User: The target is a HicB-like antitoxin domain-containing protein from the Terrabacteria group: MMKWRVVLEADAETGDWSVWCPELPGCVSAGETEEEALENIREAIALYLEPDPIELKSGAILREVSVG

The starting antibody Fv is: VH: EVQLVQSGAEVKKPGESLRISCKGSGYSFSAFPFEWVRQMPGKGLEWMGDIYPIDGFITYSPSFQGHVTISADKSISTAYLQWSSLKASDTAMYYCARYFVFKDKPFGYWGQGTLVTVSS VL: DIVMTQTPLSLPVTPGEPASISCKSSQSLLSSRKSQRQLTWYLQKPGQSPQLLIYWVSNRASGVPDRFSGSGSGTDFTLKISRVEAEDVGVYYCQNRSIYSKTFGQGTKLEIK

The predicted pose of the binder on its target:
Amino acid sequence: MMKWRVVLEADAETGDWSVWCPELPGCVSAGETEEEALENIREAIALYLEPDPIELKSGAILREVSVG
Amino acid sequence: EVQLVQSGAEVKKPGESLRISCKGSGYSFSAFPFEWVRQMPGKGLEWMGDIYPIDGFITYSPSFQGHVTISADKSISTAYLQWSSLKASDTAMYYCARYFVFKDKPFGYWGQGTLVTVSS
Amino acid sequence: DIVMTQTPLSLPVTPGEPASISCKSSQSLLSSRKSQRQLTWYLQKPGQSPQLLIYWVSNRASGVPDRFSGSGSGTDFTLKISRVEAEDVGVYYCQNRSIYSKTFGQGTKLEIK
């Protein structure tokens, strides 16, 4: 499966974790433990990668291609 | 206790610059965005844009892009909204907000608002 | 940009009676799991900052009474209050929270008649 690099940062005061995916701007999550933060960012990445609705102008055509 | 505390009310003249601030405290999720919302006197809420302090990602509403600058200093949990040249039409209440959902629980917090008055 | 249209804009209600507010988006919010997470409701009581009421279309925020419920899909969303109380007075806003457009509806002012 595709792997995504994520960065975690613990808050020294509370011990809670922030996590983000550097290759996906604005894709962030958190957790009360490192494990929870990793689980949550996995879900955030999946949601981030879901396609947005596409509105087609008159005469435009939608096609799909596979990469890699 | 989670709080968003905004800088105090401002009275300015057209053409002057201004930066207002919003400081988050009482929670640790620094990854999530700060948002700015305008409310003109007697009017509804208008989303202006947001910033994710953790990675520096900024989005502006098209109505505000080029008219304001959003920034943040992650080290002090503070977001900023800035004008280089104020207009009378900038007179409004400005709210900061933070929103995210974590473990199916929402975290939706709003600052107390900063009233900006721009008049001759 | 996604336009959010609320109806009615003014809603006088007799205490104890139900209330219903419609919010319609100019573009569908339904084509993926994102759309189920892209609609929030807020209440701004007189003289106060807005407060989160409903998130993810239908989930109540912490401390929000069961008399509030949200529903909808696609372009059509509804907030219902099963029995209006005096503390419910204020302006209700829906908000689209799609990726680049986080627009608010115009607001619905709920008043006790």

How does it sit?

Expert: These structures and binding effects are computed, so however believable, they remain unmeasured. Numbering is sequential along each chain, heavy (HC) and light (LC). HC CDR-H1 and CDR-H2 cover target strands and the P25–G26 loop, while HC K103 in CDR-H3 pairs with target E32 and E36. In LC CDR-L1, R33, K34 and R37 gather around target L47, with salt bridges to nearby E50 and D52.

User: What does HC D to T at position 55 do?

Expert: D55 hydrogen-bonds to the target's G26 backbone. Predicted affinity holds steady. Threonine trades that bond for contact with target W20, perhaps an even exchange. The starting design remains the template, the best so far, on which each round builds.

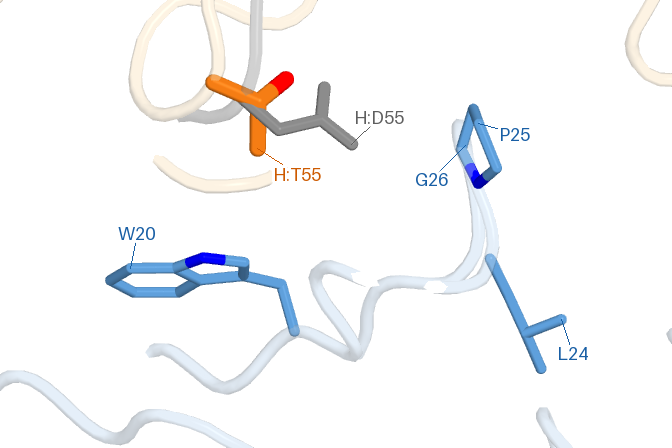
HC D to T at position 55 near target W20 and G26, with the old side chain gray, the new orange and target residues blue. Dashes in these pictures mark polar contacts in a single prediction; some don't hold up in repeat predictions, and the text doesn't count them.

User: And HC F to T at position 32, with LC I to F at position 99?

Expert: F32 lies across target V28, S29 and A30; I99 has no stable contact. The pair is computed to be neutral and is dropped. T32 loses its contacts, but F99 reaches target G26 and Y48 and HC F100 meets S29, possibly compensating.

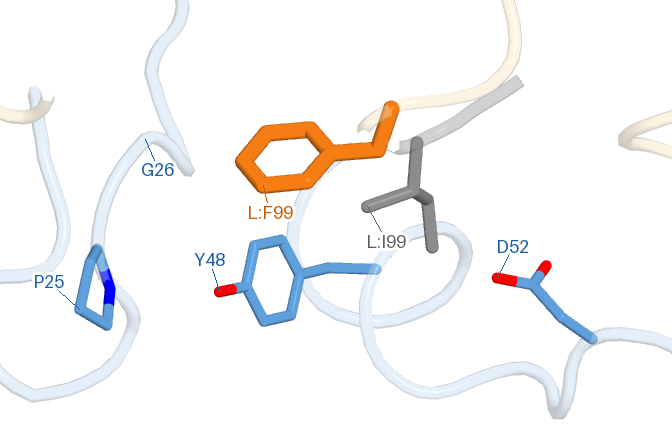
LC I to F at position 99 near target G26 and Y48.

User: HC A to P at position 31?

Expert: A31 rests against target S18 and V28. The mutant is predicted to bind better and becomes the template. Proline keeps the same partners, so its ring may help by stiffening CDR-H1.

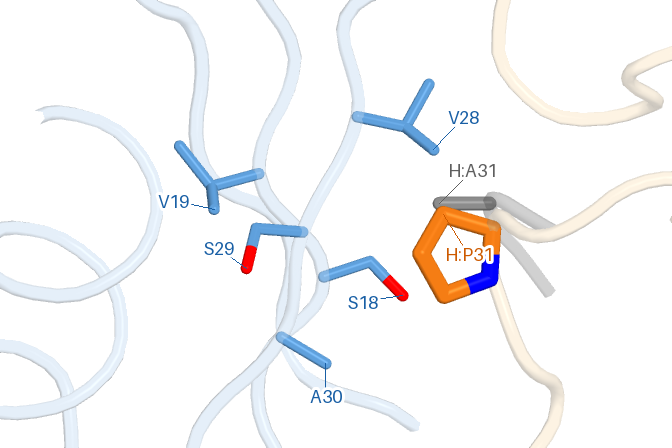
HC A to P at position 31 near target S18 and V28.

User: HC Y to F at position 52, with LC Y to V at position 100?

Expert: Y52 covers target G26 and V28; Y100 grazes Y48. Predicted affinity is essentially unchanged, so the template stays. V100 loses touch, while F52 keeps both contacts, suggesting the hydroxyl is dispensable.

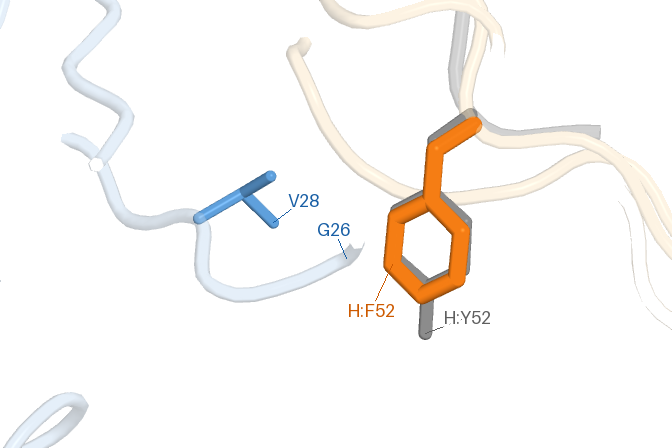
HC Y to F at position 52 near target G26 and V28.

User: HC K to A at position 103, with LC R to I at position 37?

Expert: K103 pairs with target E32 and E36; R37 pairs with E43 and leans on L47. Predicted affinity falls sharply. Neither replacement holds a contact, and LC R33 and K34 lose some of theirs. Removing positive charges from an acidic surface probably hurts, though their shares are unknown.

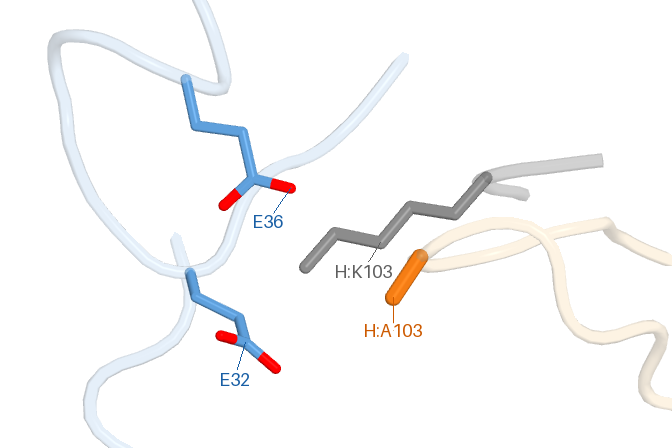
HC K to A at position 103 near target E32 and E36.

User: HC Y to N at position 27?

Expert: Y27 only brushes target T14. The mutation is computed to be neutral and is left behind. Asparagine makes equally faint contact, so this edge position seems tolerant.

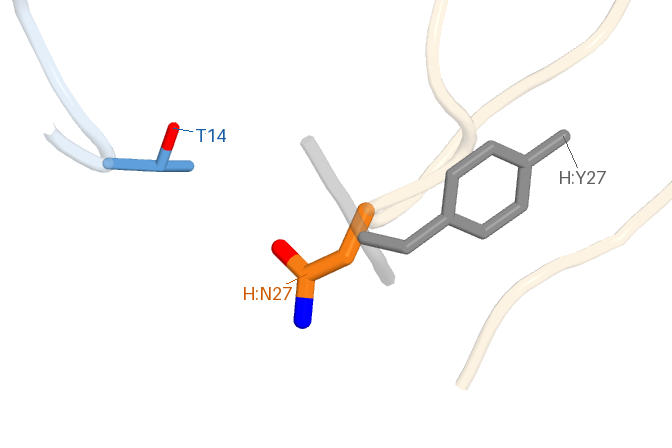
HC Y to N at position 27 near target T14.

User: What about HC F to N at position 29, P to T at position 31 and D to V at position 55, plus LC R to I at position 37?

Expert: F29 has no firm partner here. P31 meets target S18 and V28, D55 meets W20 and G26, and R37 meets E43 and L47. This design is predicted to bind far worse. No reliable placement emerges, so contacts cannot explain it, though isoleucine at 37 recurs from the earlier steep loss.

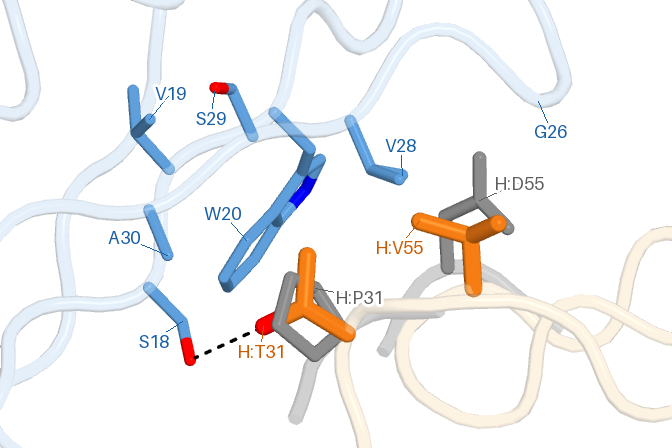
HC P to T at position 31 and D to V at position 55 near target S18, W20, G26 and V28.

User: HC F to Y at position 57?

Expert: F57 sits against target P25 and G26. Predicted affinity stays level, and the template stands. Tyrosine makes the same contacts, so either ring seems adequate.

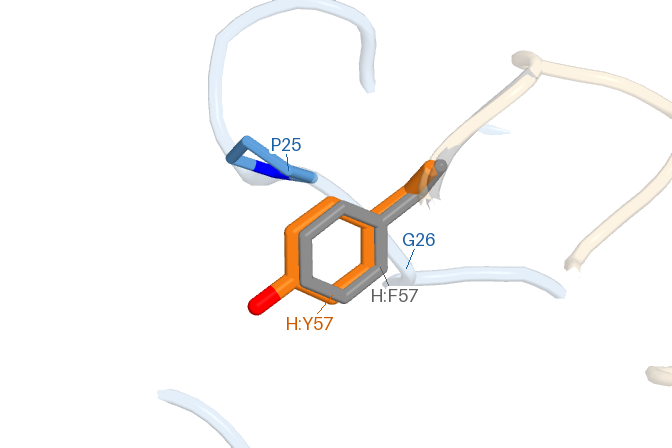
HC F to Y at position 57 near target P25 and G26.

User: HC S to K at position 30, with D to E at position 55?

Expert: S30 skims target S18; D55 touches W20 and bonds to the G26 backbone. The pair is computed to be favorable and joins the template. K30 forms a salt bridge with target D11, while the longer E55 keeps aspartate's contacts and adds P25. Either could explain the gain, which comes despite lost bridges to target E32 and E43.

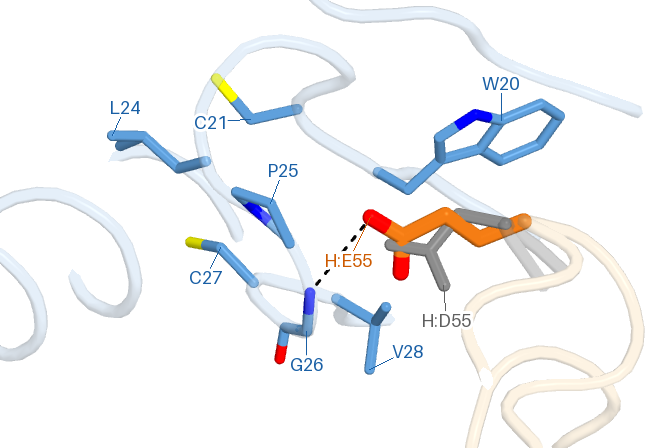
HC D to E at position 55 near target W20, P25 and G26.

User: HC S to V at position 28, with LC R to Y at position 33, R to K at position 37 and Y to K at position 100?

Expert: S28 touches target T14 and hydrogen-bonds to D16. R33 pairs with E50, R37 leans on L47, and Y100 grazes P25 and Y48. Predicted affinity falls. Y33 spreads over target E43, A46 and L47, but the other replacements hold nothing, and salt bridges to E50 and D52 disappear. Lost polar contacts may outweigh the added packing.

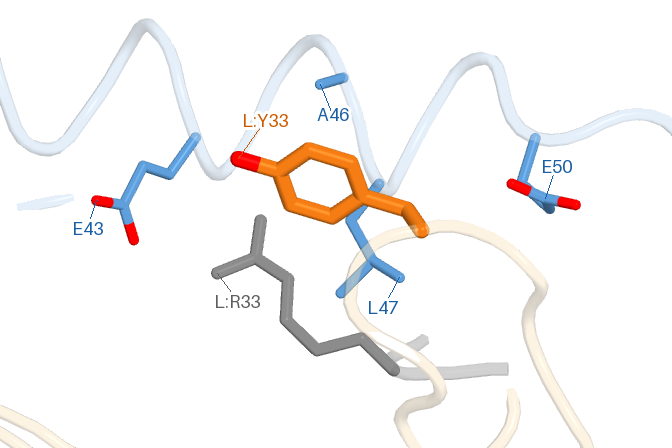
LC R to Y at position 33 near target E43, A46, L47 and E50, with the old binder overlaid on the new pose.

User: HC F to E at position 32?

Expert: F32 covers target V28 and S29. The mutant is predicted to bind worse. Glutamate scarcely reaches V28, and salt bridges rearrange elsewhere. A negative charge probably suits neither this uncharged patch nor the acidic target.

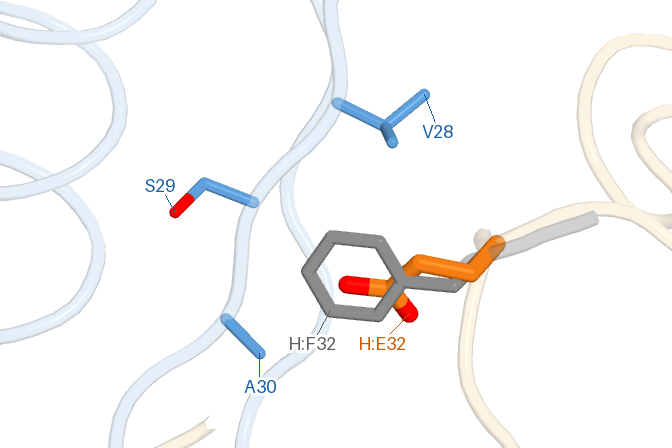
HC F to E at position 32 near target V28 and S29.

User: HC F to L at position 100, with LC Q to R at position 38?

Expert: Neither original holds a stable contact. The combination is computed to be unfavorable. R38 pairs with target D52 and L100 stays unengaged, but HC contacts with target E9, T14 and P25 vanish. F100 may support the binding loops indirectly.

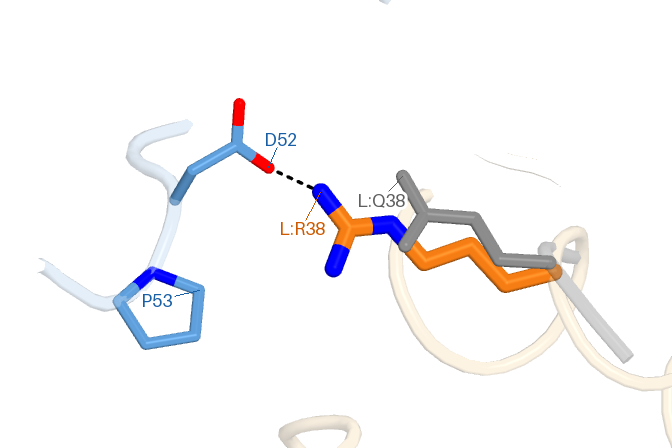
LC Q to R at position 38 near target D52.

User: HC Y to A at position 52, with LC R to L at position 37?

Expert: Y52 covers target G26 and V28, and R37 lies against L47. Predicted affinity falls steeply. L37 still touches L47, but A52 only grazes V28. Losing the ring, the charge or both could be responsible.

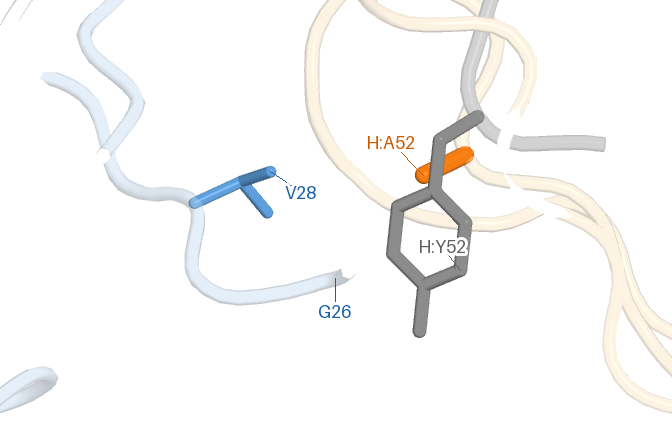
HC Y to A at position 52 near target G26 and V28.

User: In LC, L to F at position 29, S to G at position 35, Q to R at position 38 and L to F at position 39?

Expert: None of these engages the target steadily. Predicted affinity rises, and all are carried forward. Only R38 gains a contact, a salt bridge to target D52. That bridge also formed in a round that fared worse, so keeping HC F100 or reshaping CDR-L1 may matter too.

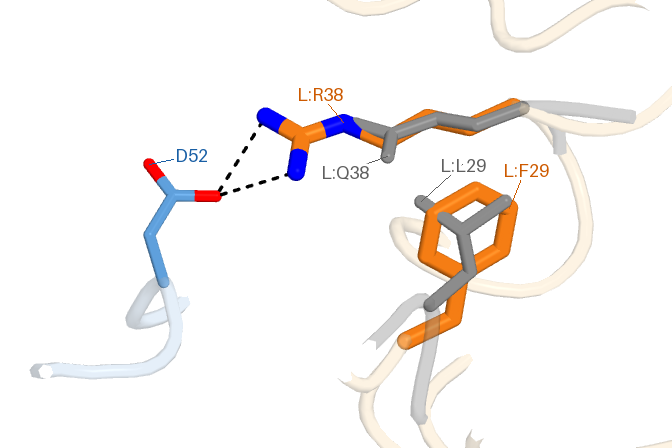
LC Q to R at position 38 and L to F at position 29, with target D52.

User: HC F to L at position 32, with LC R to Y at position 38?

Expert: F32 rests on target V28 and S29, and R38 pairs with D52. The pair is computed to be strongly unfavorable. Without a trustworthy pose, the cause is unclear, though tyrosine cannot supply arginine's charge.

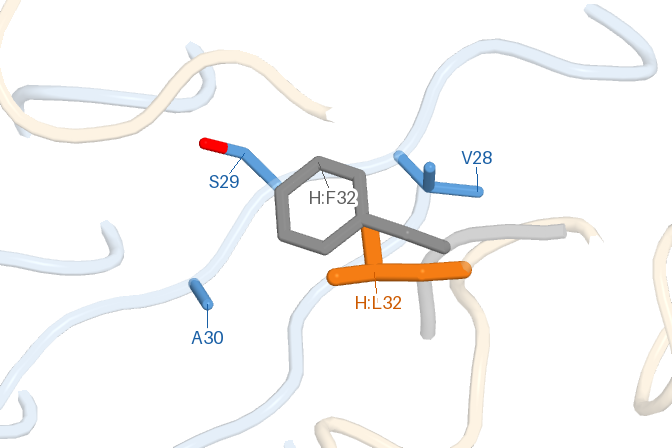
HC F to L at position 32 near target V28 and S29.

User: LC S to A at position 28, with L to V at position 30?

Expert: S28 brushes target P53; L30 contacts D52 and P53. This design is predicted to bind about as well, leaving the template unchanged. A28 still brushes P53, and V30 keeps leucine's partners and adds P51, so smaller side chains apparently fit.

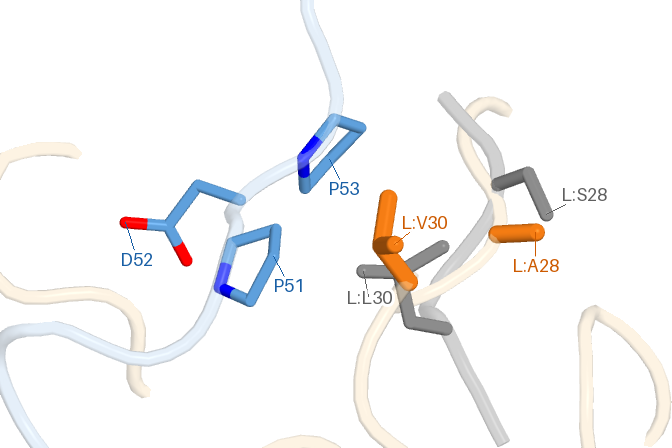
LC L to V at position 30 and S to A at position 28 near target P51, D52 and P53.

User: HC K to M at position 103, with LC L to Y at position 30?

Expert: K103 pairs with target E36; L30 meets D52 and P53. Predicted affinity hardly moves, so neither is kept. M103 only skims E36 and Y30 disengages, suggesting neither original contact is essential here.

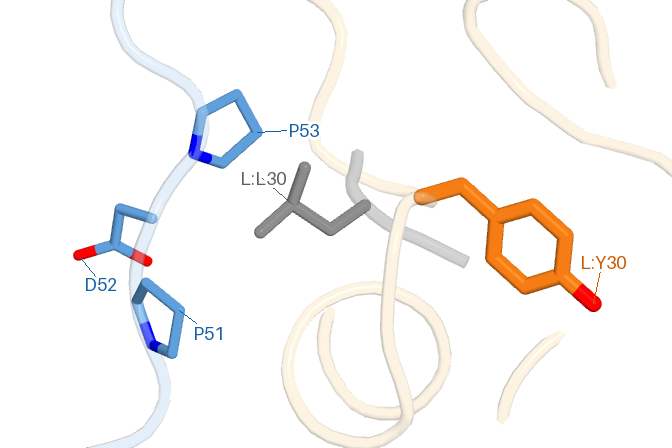
LC L to Y at position 30 near target D52 and P53.

User: HC F to V at position 32, with LC K to V at position 34?

Expert: F32 covers target V28 and S29. K34 lies along L47, hydrogen-bonds to the Y48 and E50 backbones, and pairs with D52. The mutant is predicted to bind much worse and has no dependable pose. Valine lacks lysine's reach and charge, a plausible cause, but the mutations cannot be separated.

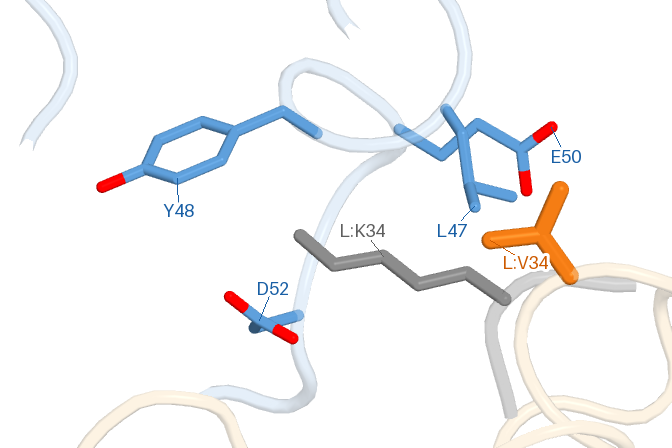
LC K to V at position 34 near target L47, Y48, E50 and D52, with the variant overlaid on the earlier pose.

User: Which design is best overall?

Expert: The template carrying HC K30, P31 and E55 with LC F29, G35, R38 and F39: VH: EVQLVQSGAEVKKPGESLRISCKGSGYSFKPFPFEWVRQMPGKGLEWMGDIYPIEGFITYSPSFQGHVTISADKSISTAYLQWSSLKASDTAMYYCARYFVFKDKPFGYWGQGTLVTVSS VL: DIVMTQTPLSLPVTPGEPASISCKSSQSFLSSRKGQRRFTWYLQKPGQSPQLLIYWVSNRASGVPDRFSGSGSGTDFTLKISRVEAEDVGVYYCQNRSIYSKTFGQGTKLEIK

It is predicted to bind far better than the start, with moderate confidence in the modelled interface.

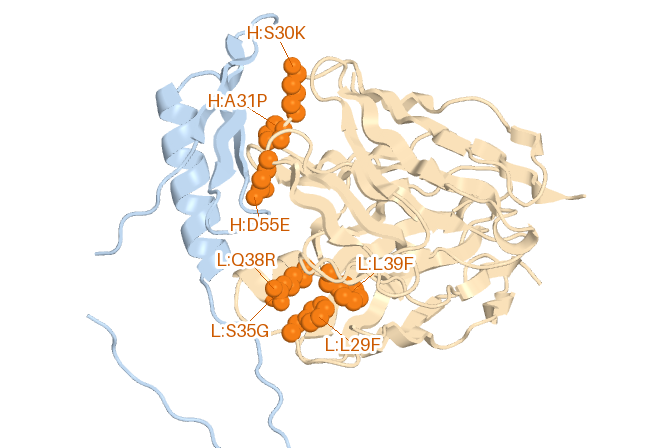
The final complex, target pale blue and binder pale orange, with side chains that differ from the start as orange spheres.

User: What does this target want from a binder?

Expert: The predictions favor positive side chains facing its acidic residues: LC R33, K34, R37 and R38 around target E43, E50 and D52, and HC K30 at D11. Over the target's strands and P25–G26 loop, they favor HC P31, aromatic rings at 32, 52 and 57, and E55 reaching the G26 backbone. Only proline's benefit is isolated.

They argue against glutamate at HC 32 and, less certainly because mutations came together, against shrinking HC Y52 or replacing LC K34 or R37. Threonine at HC 32 is tolerated alongside LC F99, and HC 27, HC 103 and LC 30 show some latitude.